Designing a nanobody against photosystem reaction center subunit H

A tyrosine near the end of a helix, flanked by a serine and a second tyrosine, was the landmark of this site, offering both an aromatic face and hydrogen-bonding partners. The target was photosystem reaction center subunit H from Sphingomonadaceae, possibly a single domain of it, and the binder was a nanobody. Every structure and binding outcome here came from a computer model, with nothing measured.

The target sequence: MSDTAAQTPTQLLVQSNISGTMKVESRDGDNVGSVHAFMVHKGTGRVTHAVLSLGGFLGMGKSFYPLPFSLLQFDAVRDLYVVTIDKRVLEGGPSWANNAPVFDQAYADRVASYYGSSSEDLVVG

The starting nanobody: QVQLVESGGGLVQTGGSLRLSCAASGRISSINNMGWFRQAPGKEREFVSSINWRNGDTFYANSVKGRFTISRDNAKNTVYLQMNSLKAEDTAVYYCAALRLVRRGGRLVGGEFYWGQGTQVTVSS

The two are predicted to dock like this:
């Protein structure tokens, strides 16, 4: 039986590097923010989450909001993403400003719970 | 077709406490989360707190952590916001919000909040 306190679980998600701006709009065309990062499962290579950057002025006061990747649709013609959920919904869920959480299974579970998703489908399912 | 009715707002002195209630009715079976946003004059509506309807996970804006506590009574379809140590900057109209998620073929594709009409909280010195 594995001991819950004795070992740090393997990190299954890796955060992407993104250079340049990856704009995110609502379906109405309003600016929501930008993609800060994608979370990629190390074993499958699949993107499980996007981390959106919202708010702030001149790079100050920004907050970061993870969401399931299925809520983004890429528009290849305009080279941007459309988020299919109201910005207020993002603001009501898990987020951080300065101290990014470790994006482990427990954190992925909290994100999945807020969005009514199965965390097992998102991480090692 | 979800109705949200807030109560419990009012005038209170700095350092005081208030308890807000929000009762949900109508087609509530699709509600995933409930919570509170607030809007002060001249400001955008901002997130305060939310609670997952199924498992009880809670989320708080940094500005209210440690002072506000959200809770739920599933039998009454009601959420509560206990606001302690109130400050002048907590003065706002507080809106109850209920999150409806949208799925297509089992895939999460969207979501939106239903909103109450708001209840005024005024904190005076």

Numbering ran sequentially along each chain, without an antibody scheme. At the start, the nanobody's CDR2 hydrogen-bonded to the target's Ser113 and leaned on Arg110 and Tyr114, while CDR3 reached the target's Ser70 and Val89. A script chose the mutations, all in the nanobody, and each mutant was built on the running best and compared with it.

With N52K+F59Q+G110M, predicted affinity fell sharply. In CDR2, Asn52 had hydrogen-bonded to the target's Ser113, and Phe59 had rested on its Arg110 and Tyr114. No reliable pose emerged, perhaps because long, flexible polar chains replaced both a short hydrogen bonder and a flat ring.

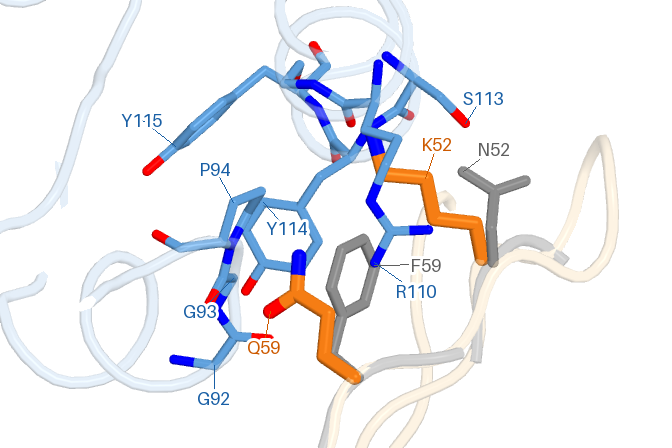
F59Q and N52K on the earlier pose near Arg110, Ser113 and Tyr114, with old side chains gray, new ones orange and target residues blue. Only one of the repeated predictions is pictured each time, with dashes for its possible hydrogen bonds; only those that persist from model to model count as bonds in the text.

N52S+F59S+G110T also came out far behind in the prediction. The complex could not be placed with confidence. Serine may have been too small to do either CDR2 job, although both mutants also replaced the nanobody's Gly110, which could have mattered for CDR3 shape.

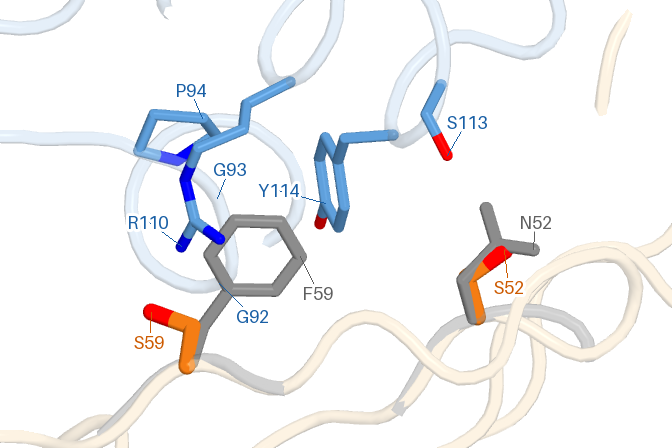
F59S and N52S on the earlier pose, beside the target's Arg110, Ser113 and Tyr114.

N32L+D57G+G110Y brought a steep fall in predicted affinity. Asn32 in CDR1 had touched the target's Gly116, and Asp57 in CDR2 had hydrogen-bonded to its Ser113, which a glycine side chain cannot do. Without a trustworthy pose, the three effects could not be separated.

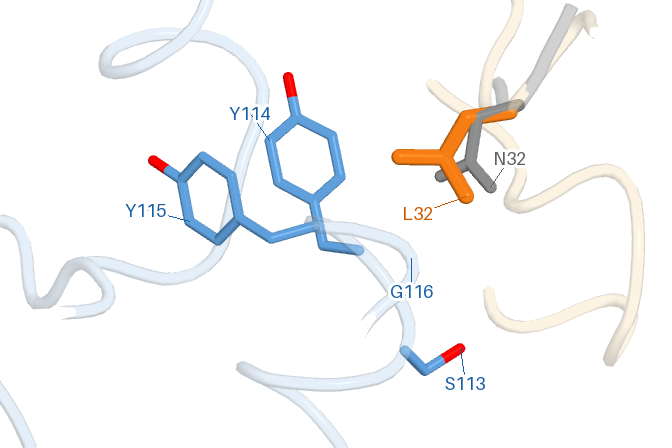
N32L on the earlier pose, near the target's Tyr115 and Gly116.

For N55D+L99M+R103H, predicted affinity rose, and this became the running best. Asp55 kept the hydrogen bond to the target's Ser113. In CDR3, Met99 settled against the target's Val89 and Tyr114, where leucine had made no steady contact, and His103 grazed Tyr115 and Gly116. The pose shifted, giving the nanobody's Asp57 a salt bridge to Arg110 while its Asn33 and Asn52 lost hydrogen bonds. Flexible methionine plausibly suited that hydrophobic patch, but the gain belonged to the set.

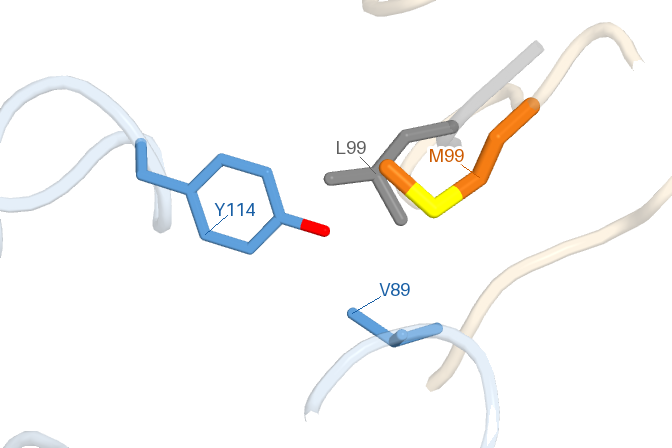
L99M beside the target's Val89 and Tyr114.

D57W+M99S+R107Q finished far behind in the prediction. Tryptophan could not form the salt bridge to the target's Arg110, and serine offered little to replace methionine against Val89 and Tyr114. The nanobody's Arg107 had only brushed the target. No dependable pose was found.

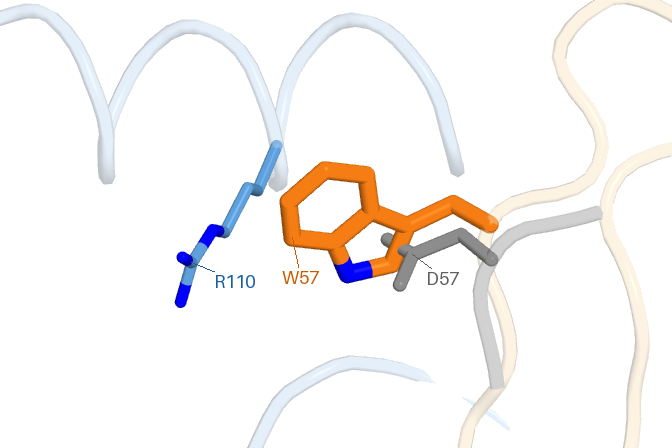
D57W next to the target's Arg110.

F59Y+G111Y came out ahead in the prediction and was carried forward. Tyr59 stayed on the target's Gly92, Gly93 and Pro94 while letting go of Arg110 and Tyr114. In CDR3, where glycine had scarcely reached the target's Val89, Tyr111 covered Ile85, Asp86 and Val89 and hydrogen-bonded to Asp86. His103 also gained a bond to the backbone of the target's Tyr115. The added ring looked the likelier contributor, though it was not tested alone.

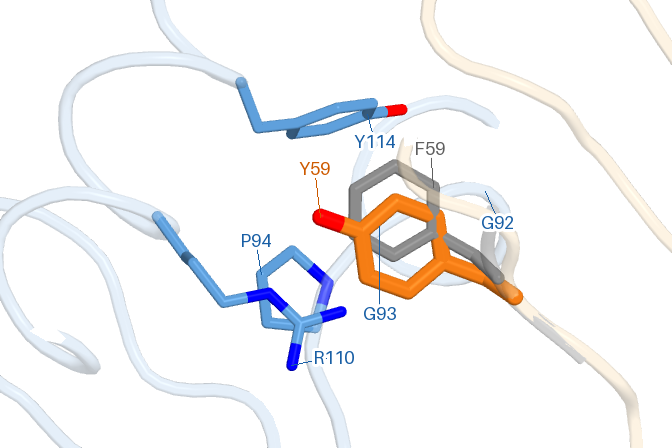
F59Y with the target's Gly92, Gly93, Pro94, Arg110 and Tyr114.

Predicted affinity dropped heavily with S50K+Y59H+H103N. The nanobody's Ser50 had hydrogen-bonded to the backbone of the target's Gly92, a close approach that lysine may have crowded. Smaller side chains also replaced Tyr59 and His103, and the pose became uncertain.

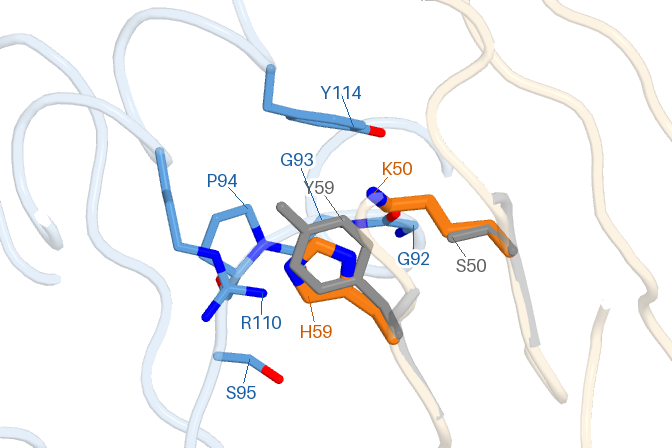
Y59H and S50K on the earlier pose, near the target's Gly92, Gly93 and Pro94.

N33L+H103V+G106T fell well behind in the prediction. The nanobody's Asn33 had lain against the target's Tyr114, and valine could not reproduce the side-chain hydrogen bonding available to His103 at the Tyr115 backbone. Gly106 had lacked a steady contact. With no credible pose, the cause stayed open.

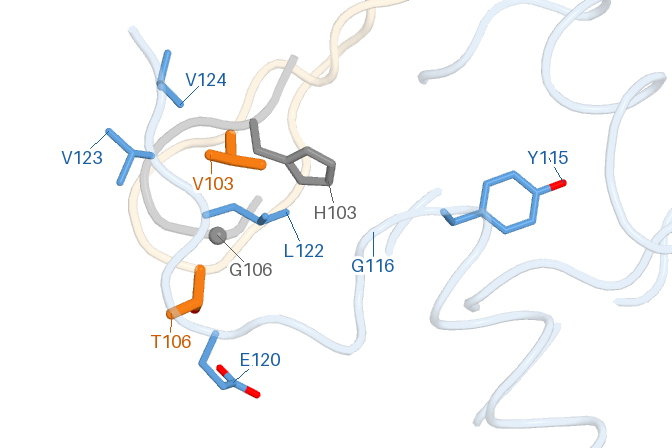
H103V and G106T, with target residues including Tyr115 and Gly116.

N52S+D57L+Y59K sent predicted affinity far down. The nanobody's Asn52 was by then marginal, but the mutant also gave up the salt bridge to the target's Arg110 and the ring over Gly92 to Pro94. No convincing pose remained, and a lysine so near that arginine may have been repelled.

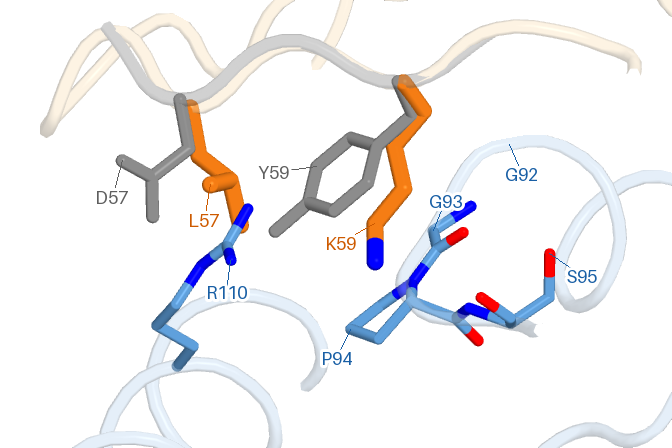
Y59K and D57L on the earlier pose, near the target's Pro94 and Arg110.

S50F+L101M+L108V trailed by a wide margin in the prediction. Phe50 contacted the target's Gly92 and Tyr114 but lost the hydrogen bond to the Gly92 backbone. In CDR3, Met101 stayed on the target's Tyr115, while the shorter Val108 held Leu71 and lost Thr84. New backbone bonds to the target's Ser113 and Tyr114 evidently did not compensate.

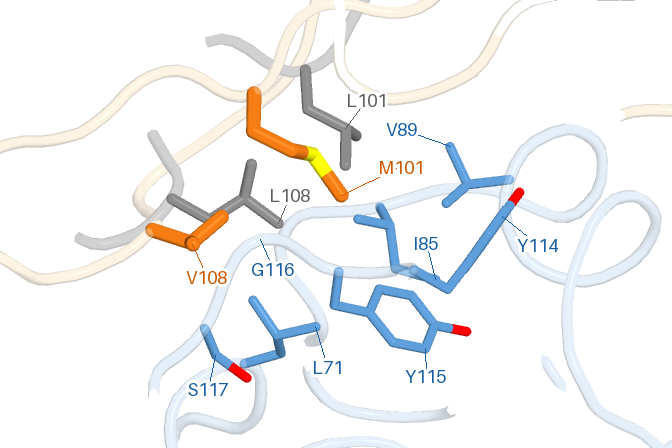
L108V and L101M, with the target's Leu71, Val89 and Tyr115.

N33Y+M99L+Y111R produced a large fall in predicted affinity. It enlarged the residue beside the target's Tyr114, restored the leucine that had made no steady contact, and put a charged chain where a ring had covered the target's Ile85 and Val89. Arginine might have paired with Asp86, but no reliable pose appeared.

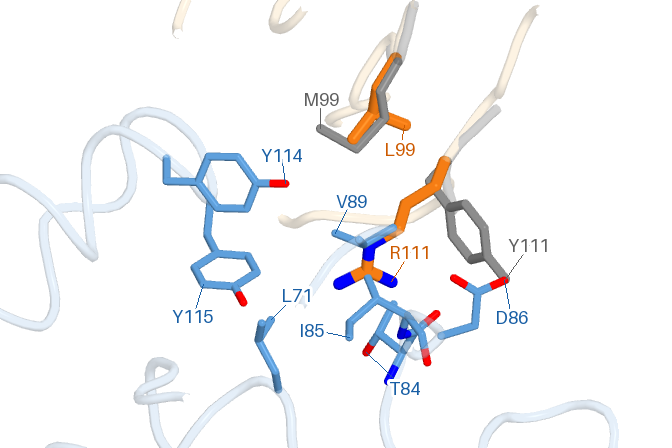
Y111R and M99L on the earlier pose, near the target's Ile85, Asp86, Val89 and Tyr114.

S50Q+M99Y+L101Y came out far behind in the prediction. Gln50 kept the bond to the target's Gly92, and all three new side chains hydrogen-bonded to its Tyr114. Meanwhile, the nanobody's Asp55 lost its bond to Ser113 and Tyr59 slipped off Gly92. The added bulk may have displaced CDR2, though the contacts alone did not explain so large a drop.

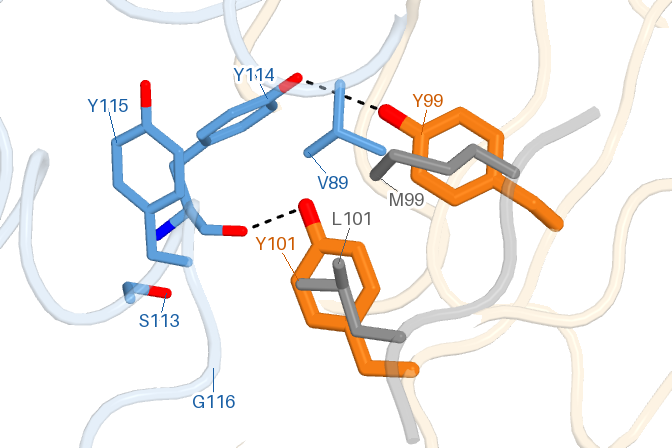
L101Y and M99Y around the target's Val89, Tyr114 and Tyr115.

Under Y59N+L101K+L108P, predicted affinity plunged. The old side chains had covered the target's Gly92 to Pro94, Tyr115, and Leu71 and Thr84, respectively. The pose was unresolved, plausibly because so much nonpolar surface went at once, and proline may have distorted CDR3.

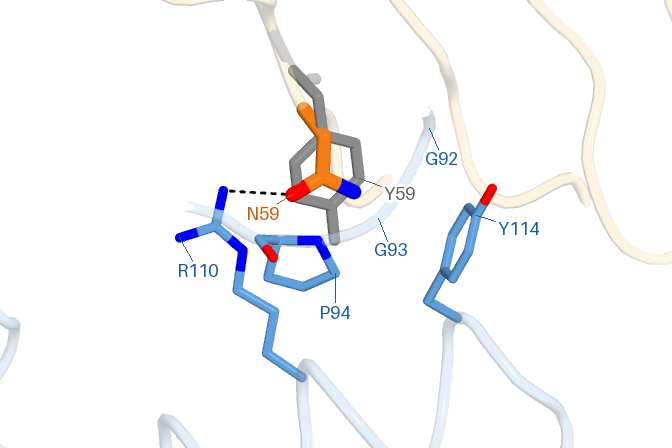
Y59N beside the target's Gly92, Gly93 and Pro94.

S50N+D57I+V102Y raised predicted affinity and became the running best. Asn50 preserved the bond to the backbone of the target's Gly92. Ile57 lay against Arg110, presumably along its hydrocarbon stem, so the salt bridge proved dispensable here. The nanobody's Asn52 regained a bond to Ser113, while its Asn33 and Met99 left Tyr114. Tyr102, like the valine before it, made no steady contact, and the source of the gain was unclear.

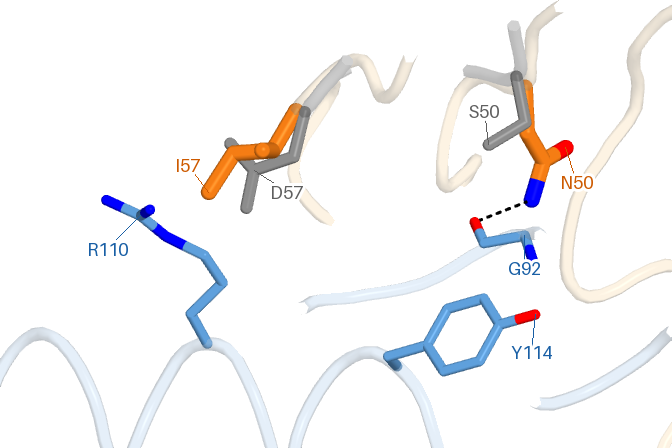
S50N and D57I with the target's Gly92, Arg110 and Tyr114.

I57F+Y59F+Y111G landed far behind in the prediction. Phe57 still met the target's Arg110, but Phe59 kept only Pro94 of its former partners and picked up Tyr114. Gly111 lost the bond to the target's Asp86 and nearly all the packing around it, and His103 lost its hold on Tyr115 and Gly116. This supported the value of the two tyrosines as a pair.

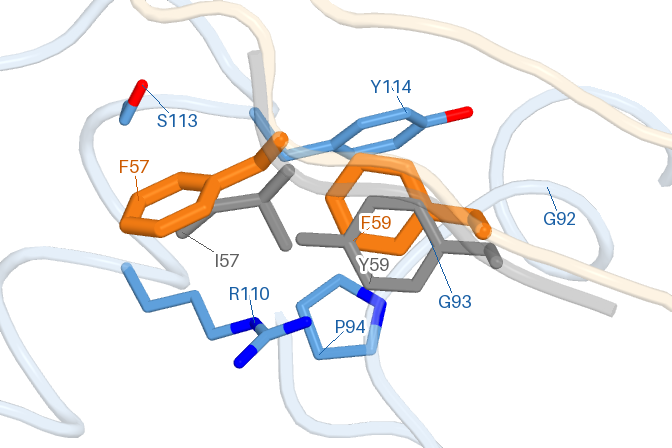
Y59F and I57F near the target's Pro94, Arg110 and Tyr114.

Predicted affinity fell a long way with Y59R+L101A+Y111F. Arg59 lost the target's Gly92 and Arg110, and Ala101 hardly reached Tyr115. Phe111, lacking a hydroxyl, made no bond to the target's Asp86 and sat against Leu71, Val89 and Tyr115 instead. The hydroxyl may therefore have helped position the ring.

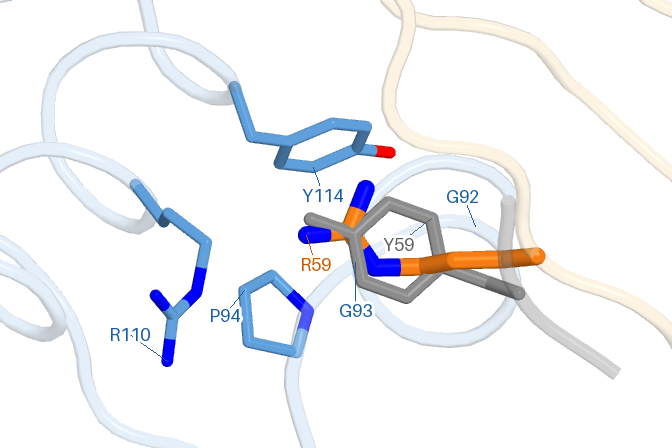
Y59R with the target's Gly92, Gly93, Pro94 and Arg110.

V109L+Y111T ended far behind in the prediction as well. Leu109 lost the backbone hydrogen bond that valine had made to the target's Arg27. Thr111 retained only Val89, its hydroxyl apparently on too short a side chain to reach Asp86.

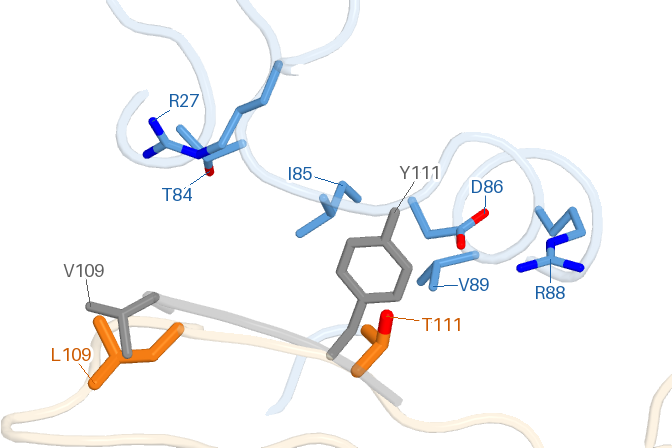
Y111T and V109L near the target's Arg27, Asp86 and Val89.

The best design overall carried S50N+N55D+D57I+F59Y+L99M+V102Y+R103H+G111Y. It came out far ahead of the start in the prediction, with a confidently modelled interface.

Its sequence: QVQLVESGGGLVQTGGSLRLSCAASGRISSINNMGWFRQAPGKEREFVSNINWRDGITYYANSVKGRFTISRDNAKNTVYLQMNSLKAEDTAVYYCAAMRLYHRGGRLVGYEFYWGQGTQVTVSS

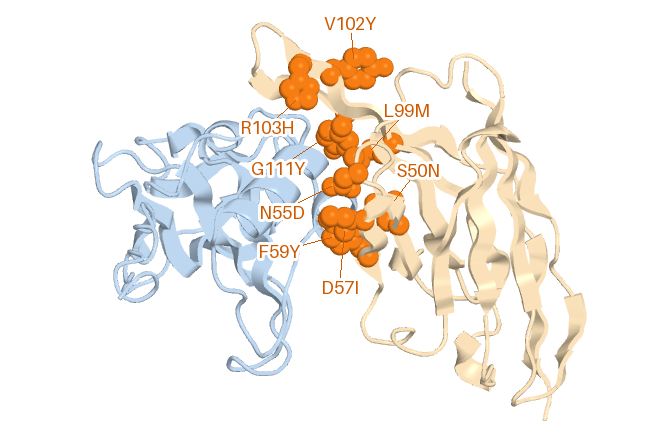
The final complex, with the target pale blue, the nanobody pale orange and side chains that differ from the start as orange spheres.

What this target wanted had to be inferred from combinations, since no mutation was tested alone. In CDR3, the predictions favored tyrosine at 111, with a ring to cover the target's Thr84 to Val89 stretch and a hydroxyl for Asp86. They favored hydrophobic side chains around it: methionine at 99 on Val89, leucine at 101 on Tyr115, and leucine at 108 on Leu71 and Thr84. Histidine at 103 bonded to the backbone of Tyr115 and Gly116, and valine at 109 kept a backbone bond to Arg27.

In CDR2, the predictions favored tyrosine at 59 over the target's glycine and proline loop, a compact hydrogen bonder at 50 for Gly92, and isoleucine or aspartate at 57 against Arg110. The nanobody's Asn52, Arg54 and Asp55 surrounded the target's Ser113 with hydrogen bonds, while its Phe37, Phe47 and Phe113 covered the helix from Arg88 to Gly92.

The predictions disfavored mutants with small or charged replacements at 59 and 111, bulky residues at 50, or shortened leucines at 101 and 108. Nor did they reward extra contacts with the target's Tyr114, which appeared repeatedly in mutants that fell behind. The best design drew its modelled contacts from the surface around that tyrosine.